The target is a (2Fe-2S) ferredoxin from Bacillales: MTTWNLSGTHHHVLICNGDICLEHGGMDVAKAIRKEIAQNNADRHIHTTLTRCNGRCDDACNVIVYPDGIWYRNVTPKLGRRIVTEHLIKGNVDPGNVSITFSEETGFMLREGAKIGRPKPDRKL

The starting design is an 81-residue minibinder: GREEVFTDPARSADLRRQIEALAPADDPDGRRLRRAFLRLDAYEESKGYPGDQPVFPSDAAADREFALLLRLARRFGVRVQ

The site has two parts. The binder's third helix lies against a helical face of the target, where L22 and M27 sit among the charged D19, E23, D28, K31 and R34. The binder loop after that helix runs along the target strand bearing T49, L50 and T51, and reaches target W4. All structures and outcomes here are computed, and none has been checked by experiment. Each variant is compared with the reference, the best design so far, which at first is the starting design.

## Variant 1: G51A

Binder G51, in the loop, only grazes target T49. Carrying G51A, the modelled complex appears less stable than the reference. It has no reliable pose, so contacts cannot tell us why an added methyl is unwelcome.

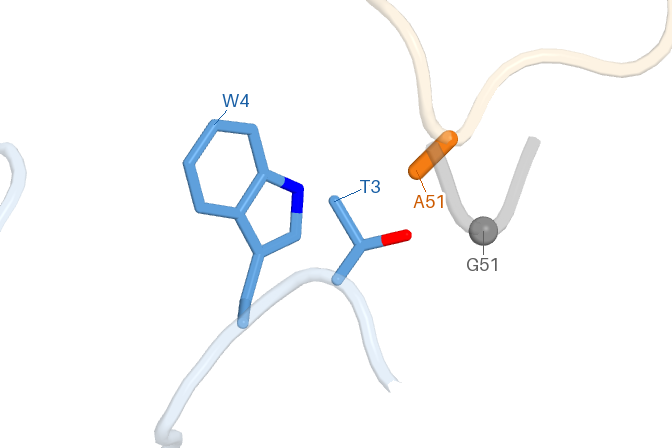
G51A near target T3 and W4, with the old side chain in gray, the new one in orange and target residues in blue. Dashes in these pictures mark polar contacts in a single prediction; some don't hold up in repeat predictions, and the text doesn't count them.

## Variant 2: L38F+D52Q

Binder L38 rests against target L22, while D52 forms a salt bridge with target R34 and both touches target L50 and hydrogen-bonds to its backbone. L38F+D52Q yields a binder predicted to grip less firmly. No convincing pose emerges, and either the lost charge or the bulkier ring could be responsible.

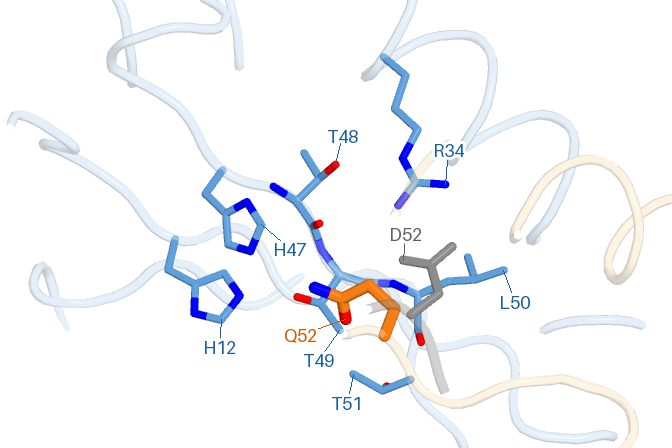
D52Q laid onto the reference pose, with target residues including R34, T49 and L50.

## Variant 3: R39M+D41Y

Both swaps remove salt bridges from the third helix, R39 to target D19 and D41 to target K31. In the R39M+D41Y variant, the predicted interaction is roughly preserved, and the reference stays. M39 hardly reaches target L22, but Y41 lies against target M27 and K31, and binder E45 picks up the bridge to K31. Gains and losses may simply cancel.

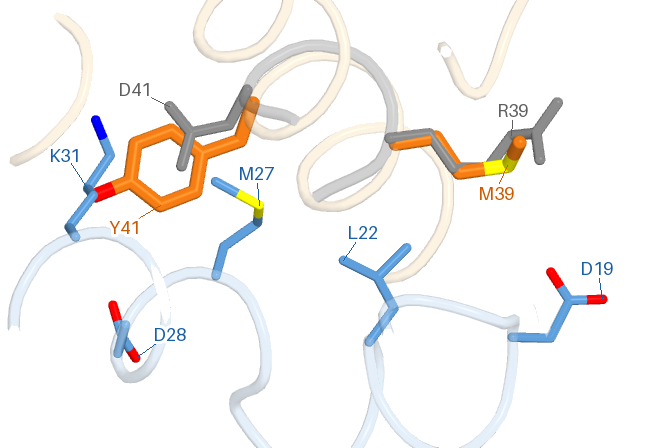
R39M+D41Y with target D19, L22, M27, D28 and K31.

## Variant 4: R16H+E45Q

Binder R16 reaches from the second helix to pair with target D28. Binder E45 lies across target M27 and K31 and pairs with R34. The R16H+E45Q variant shows reduced predicted binding. Its placement is uncertain, but giving up two charges that complement the target is a plausible cause.

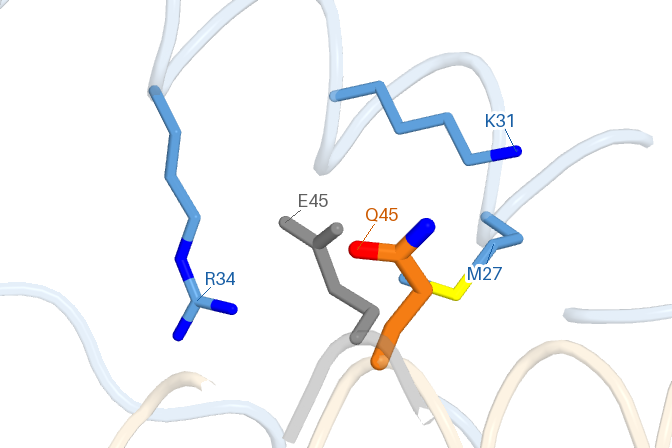
E45Q with target M27, K31 and R34.

## Variant 5: A42G+P50A

Binder A42 sits against target M27, and P50 meets target T3 and W4, with a backbone hydrogen bond to W4. The short version for A42G+P50A: worse binding is expected. There is no dependable pose. Both swaps remove nonpolar surface and free the backbone, so either might loosen the fit.

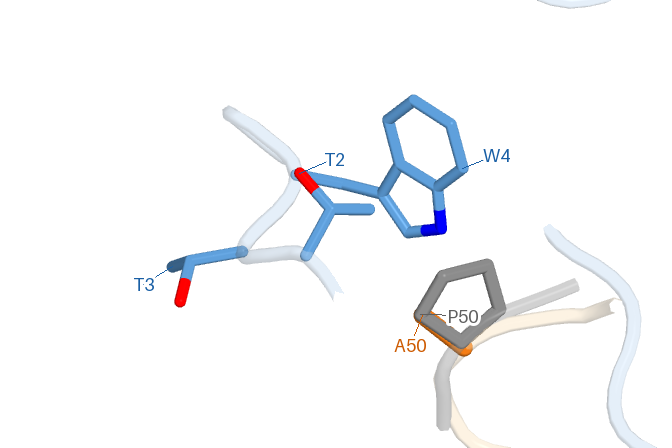
P50A beside target T2, T3 and W4.

## Variant 6: S46Y

Binder S46, late in the third helix, just brushes target L50. Carrying S46Y, the complex is predicted to be less stable. The binder finds no clear placement, perhaps because a tyrosine ring needs more room than this corner offers.

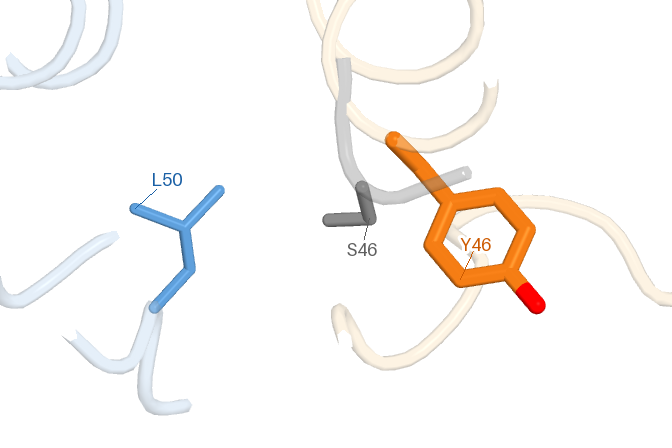
S46Y beside target L50.

## Variant 7: L38H+V55I

Binder L38 covers target L22, and V55 in the loop lightly touches target R52. L38H+V55I yields a binder expected to hold the target less firmly. The pose is unresolved. A polar histidine seems a poor partner for leucine, though the isoleucine may contribute too.

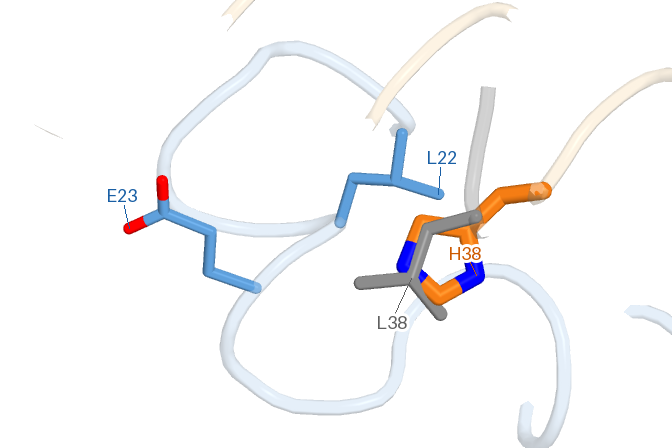
L38H with target L22 and E23.

## Variant 8: Y49F

Binder Y49 leans on target R34, and this swap removes only its hydroxyl. In the Y49F variant, the computed interaction is weakened. The hydroxyl therefore seems to matter, perhaps by steadying the loop, but the reference contacts do not explain it and the variant has no trustworthy pose.

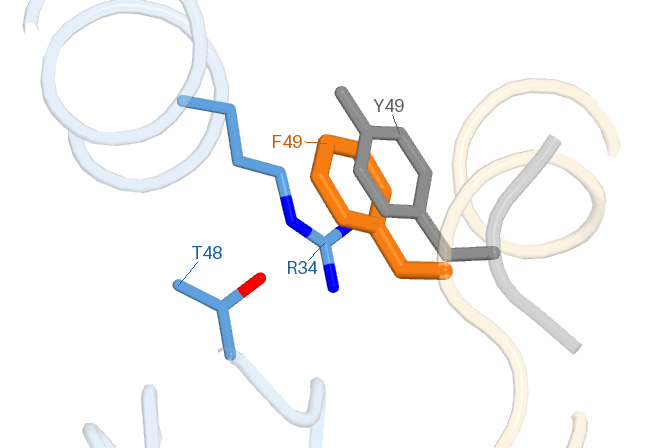
Y49F laid onto the reference pose, with target R34 and T48.

## Variant 9: R35N+L38Y

Binder R35 forms a salt bridge with target D19, a helical turn from where L38 meets target L22. The R35N+L38Y variant shows reduced binding in the prediction. No clear pose results. Every ring tried at binder position 38 has accompanied a loss, which hints that leucine fits better, but each came with a second swap.

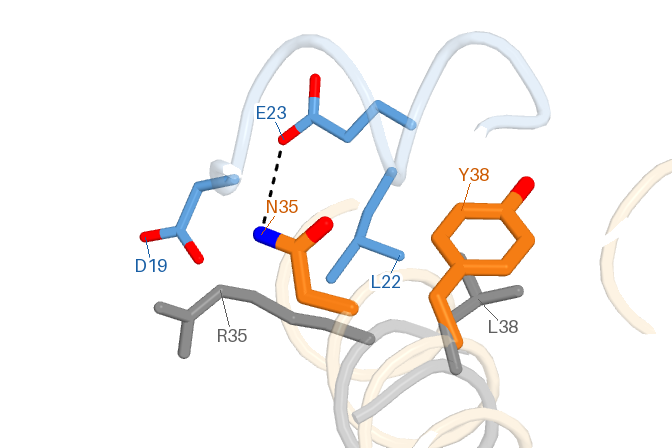
R35N+L38Y with target D19, L22 and E23.

## Variant 10: R16L+D41N

Binder R16 and D41 pair with target D28 and K31, respectively. For R16L+D41N, the prediction in short is worse binding. I have no firm pose to read, but neither new side chain can form a salt bridge, and they may offer little in exchange.

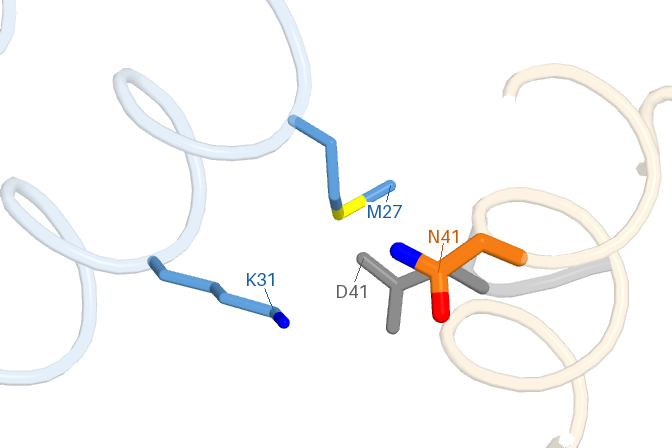
D41N with target M27 and K31.

## Variant 11: E45Y+D52N

Binder E45 and D52 both pair with target R34. The first also contacts target M27 and K31, and the second target L50. Carrying E45Y+D52N, the modelled complex appears less stable. Its geometry is uncertain, though leaving target R34 without either acidic partner could account for the loss.

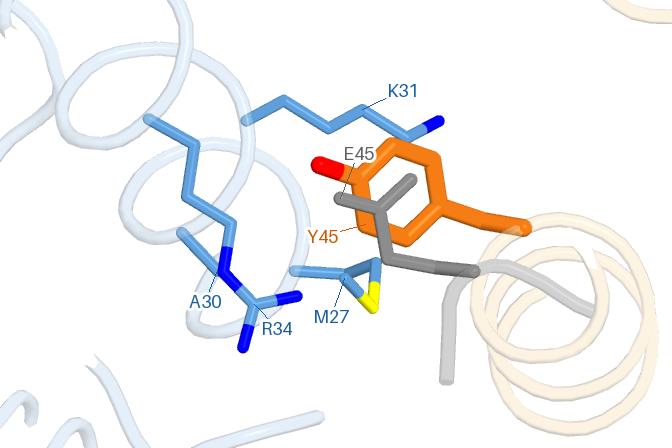
E45Y with target M27, A30, K31 and R34.

## Variant 12: R35L+D41Y

In the reference, still the starting design, R35 pairs with target D19 and D41 with target K31. R35L+D41Y yields a binder predicted to grip far more firmly, and it becomes the reference.

L35 lies against target D19 and E23, while Y41 covers target M27 and K31 and hydrogen-bonds to the lysine. Elsewhere, binder R31 gains a salt bridge to target E23, V55 settles against target R52, and E45 moves its bridge from target R34 to K31. The likely benefit is broader packing, since even charged side chains have carbon stems to cover. Y41 brought no net gain alongside M39, so L35, the retained R39 or the combination may make the difference.

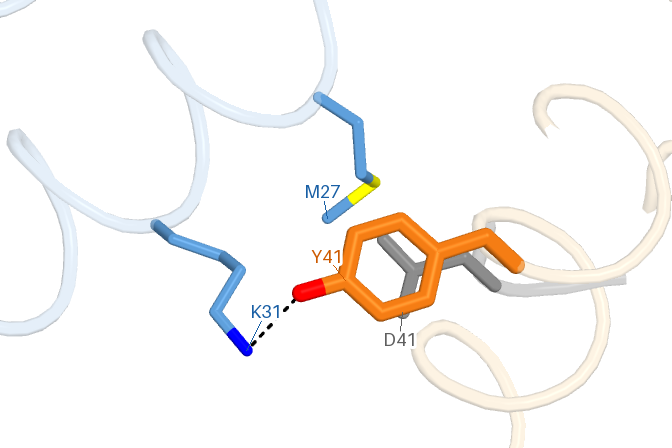
D41Y with target M27 and K31.

## Variant 13: L35F+R39K

Binder L35 contacts target D19 and E23. Binder R39 pairs with target D19, although it lies near the like charge of target R52. In the L35F+R39K variant, the predicted interaction is greatly weakened.

F35 keeps the leucine's partners, but K39 loses the bridge and only skims target L22. Binder Y41 gains a hydrogen bond to target D28, and E45 replaces it in packing against target K31. Binder P50 loses its packing against target T3, as does V55 against target R52. The shorter lysine, the larger ring or both may shift the binder.

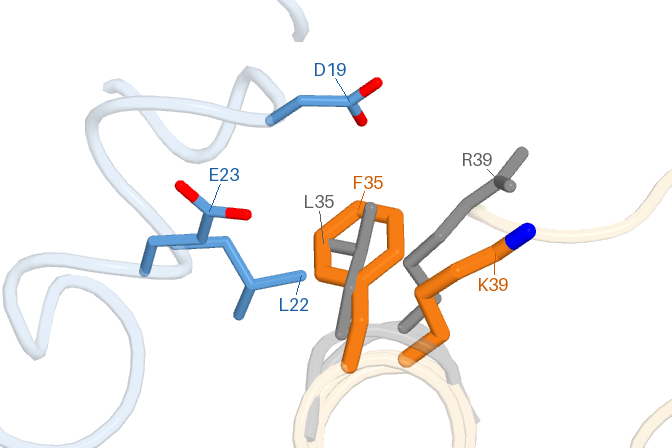
L35F+R39K with target D19, L22 and E23.

## Variant 14: E45Q+Y49L

Binder E45 now touches target M27 and pairs with K31, while Y49 rests on target R34. The E45Q+Y49L variant shows sharply reduced predicted binding. It has no reliable pose. Since Y49F was unfavorable alone, I suspect the lost tyrosine, without being able to clear the glutamine.

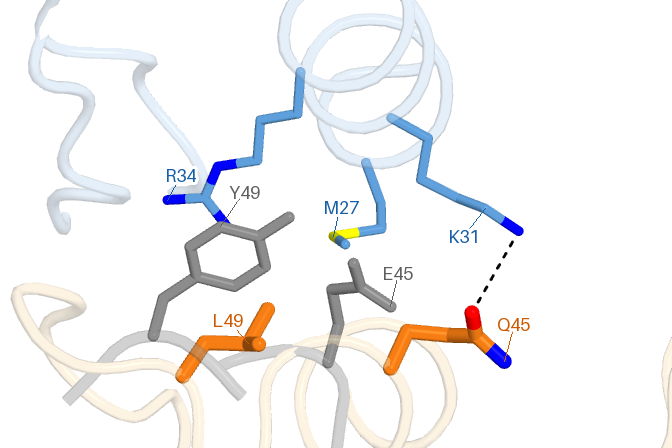
E45Q+Y49L with target M27, K31 and R34.

## Variant 15: G51N

Binder G51 still makes only glancing contact with target T49. The short version for G51N: better predicted binding, and a new reference. N51 lies against target W4 and hydrogen-bonds to target W4, T49 and the backbone of T48. Its amide probably repays the cost of replacing glycine with bonds that alanine cannot make, although alanine was tried in an earlier background.

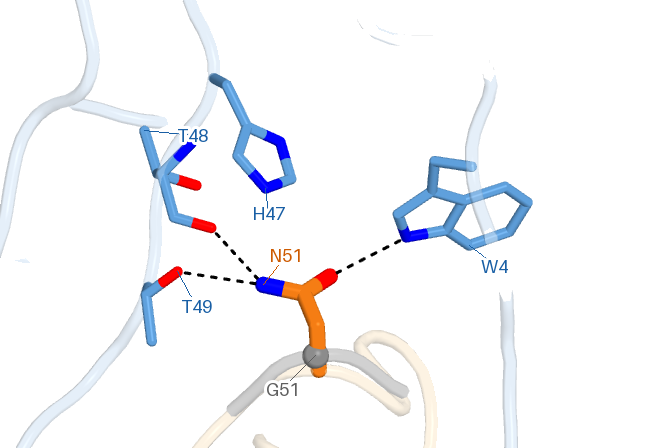
G51N with target W4, H47, T48 and T49.

## Variant 16: E45G+A61E

Binder E45 lies across target M27 and K31 and pairs with the lysine. Binder A61, in the fourth helix, has no lasting target contact. Carrying E45G+A61E, the modelled complex appears more stable, and both swaps join the reference.

G45 scarcely touches target M27, and E61 makes no steady contact. Binder Y41 moves its hydrogen bond from target K31 to D28, and L38 gains contact with target E23. Removing the glutamate may let the helix settle differently, but the contacts do not clearly explain the gain, and neither swap is tested alone.

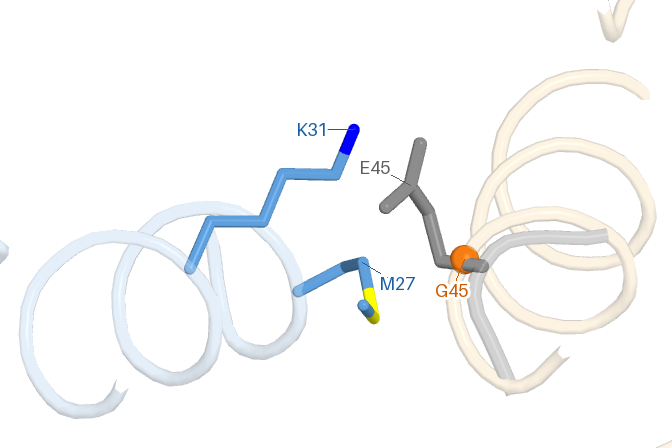
E45G with target M27 and K31.

## Variant 17: R16L+L35F

Binder R16 pairs with target D28, and L35 now rests on target D19. R16L+L35F yields a binder predicted to grip far less firmly. L16 makes no lasting target contact. F35 touches target D19 and E23, but their bridges to binder R39 and R31 disappear, and binder N51 no longer packs against target W4. The ring may crowd those charge pairs, compounding the loss of R16.

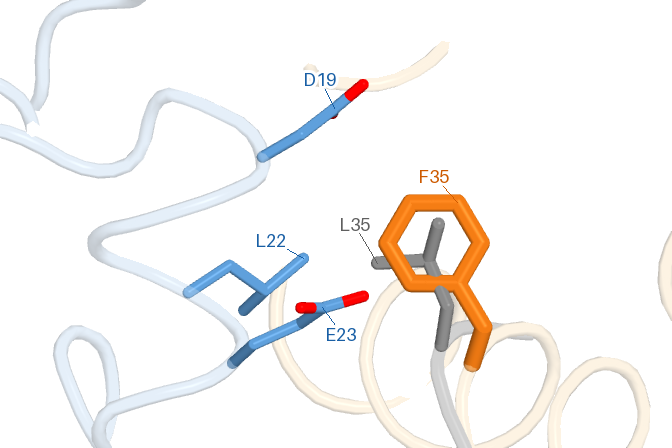
L35F with target D19, L22 and E23.

## The resulting design

The best design is variant 16, which carries R35L+D41Y+E45G+G51N+A61E and is predicted to bind far better than the start, with a confidently modelled interface.

Its sequence is: GREEVFTDPARSADLRRQIEALAPADDPDGRRLRLAFLRLYAYEGSKGYPNDQPVFPSDAEADREFALLLRLARRFGVRVQ

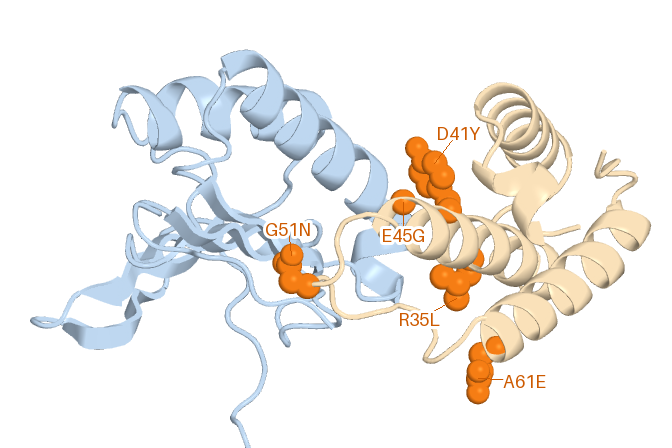
The whole final complex, with the target in pale blue, the binder in pale orange and side chains that differ from the start as orange spheres.

## What this target wants

On the helical face, the predictions favor packing flanked by complementary charges. Binder L35 covers target D19, L38 covers target L22 and E23, and Y41 and the small A42 cover target M27, with the tyrosine also reaching target K31 and D28. Around them, binder arginines R16, R31 and R39 pair with target D28, E23 and D19, respectively. Binder position 45 can do without an acid, at least as glycine alongside E61.

Along the strand, they favor a binder loop with Y49 and the acidic D52 on target R34, P50 against target W4, and a small hydrogen-bonding amide at position 51. Binder D52 and Q53 fasten this loop to the target's backbone.

The clearest swaps to avoid, each unfavorable alone in the predictions, are S46Y, Y49F and G51A. Rings at binder positions 35 and 38, replacement of R16 or D52, and trimming A42 and P50 also fare poorly, though that evidence comes only from paired swaps.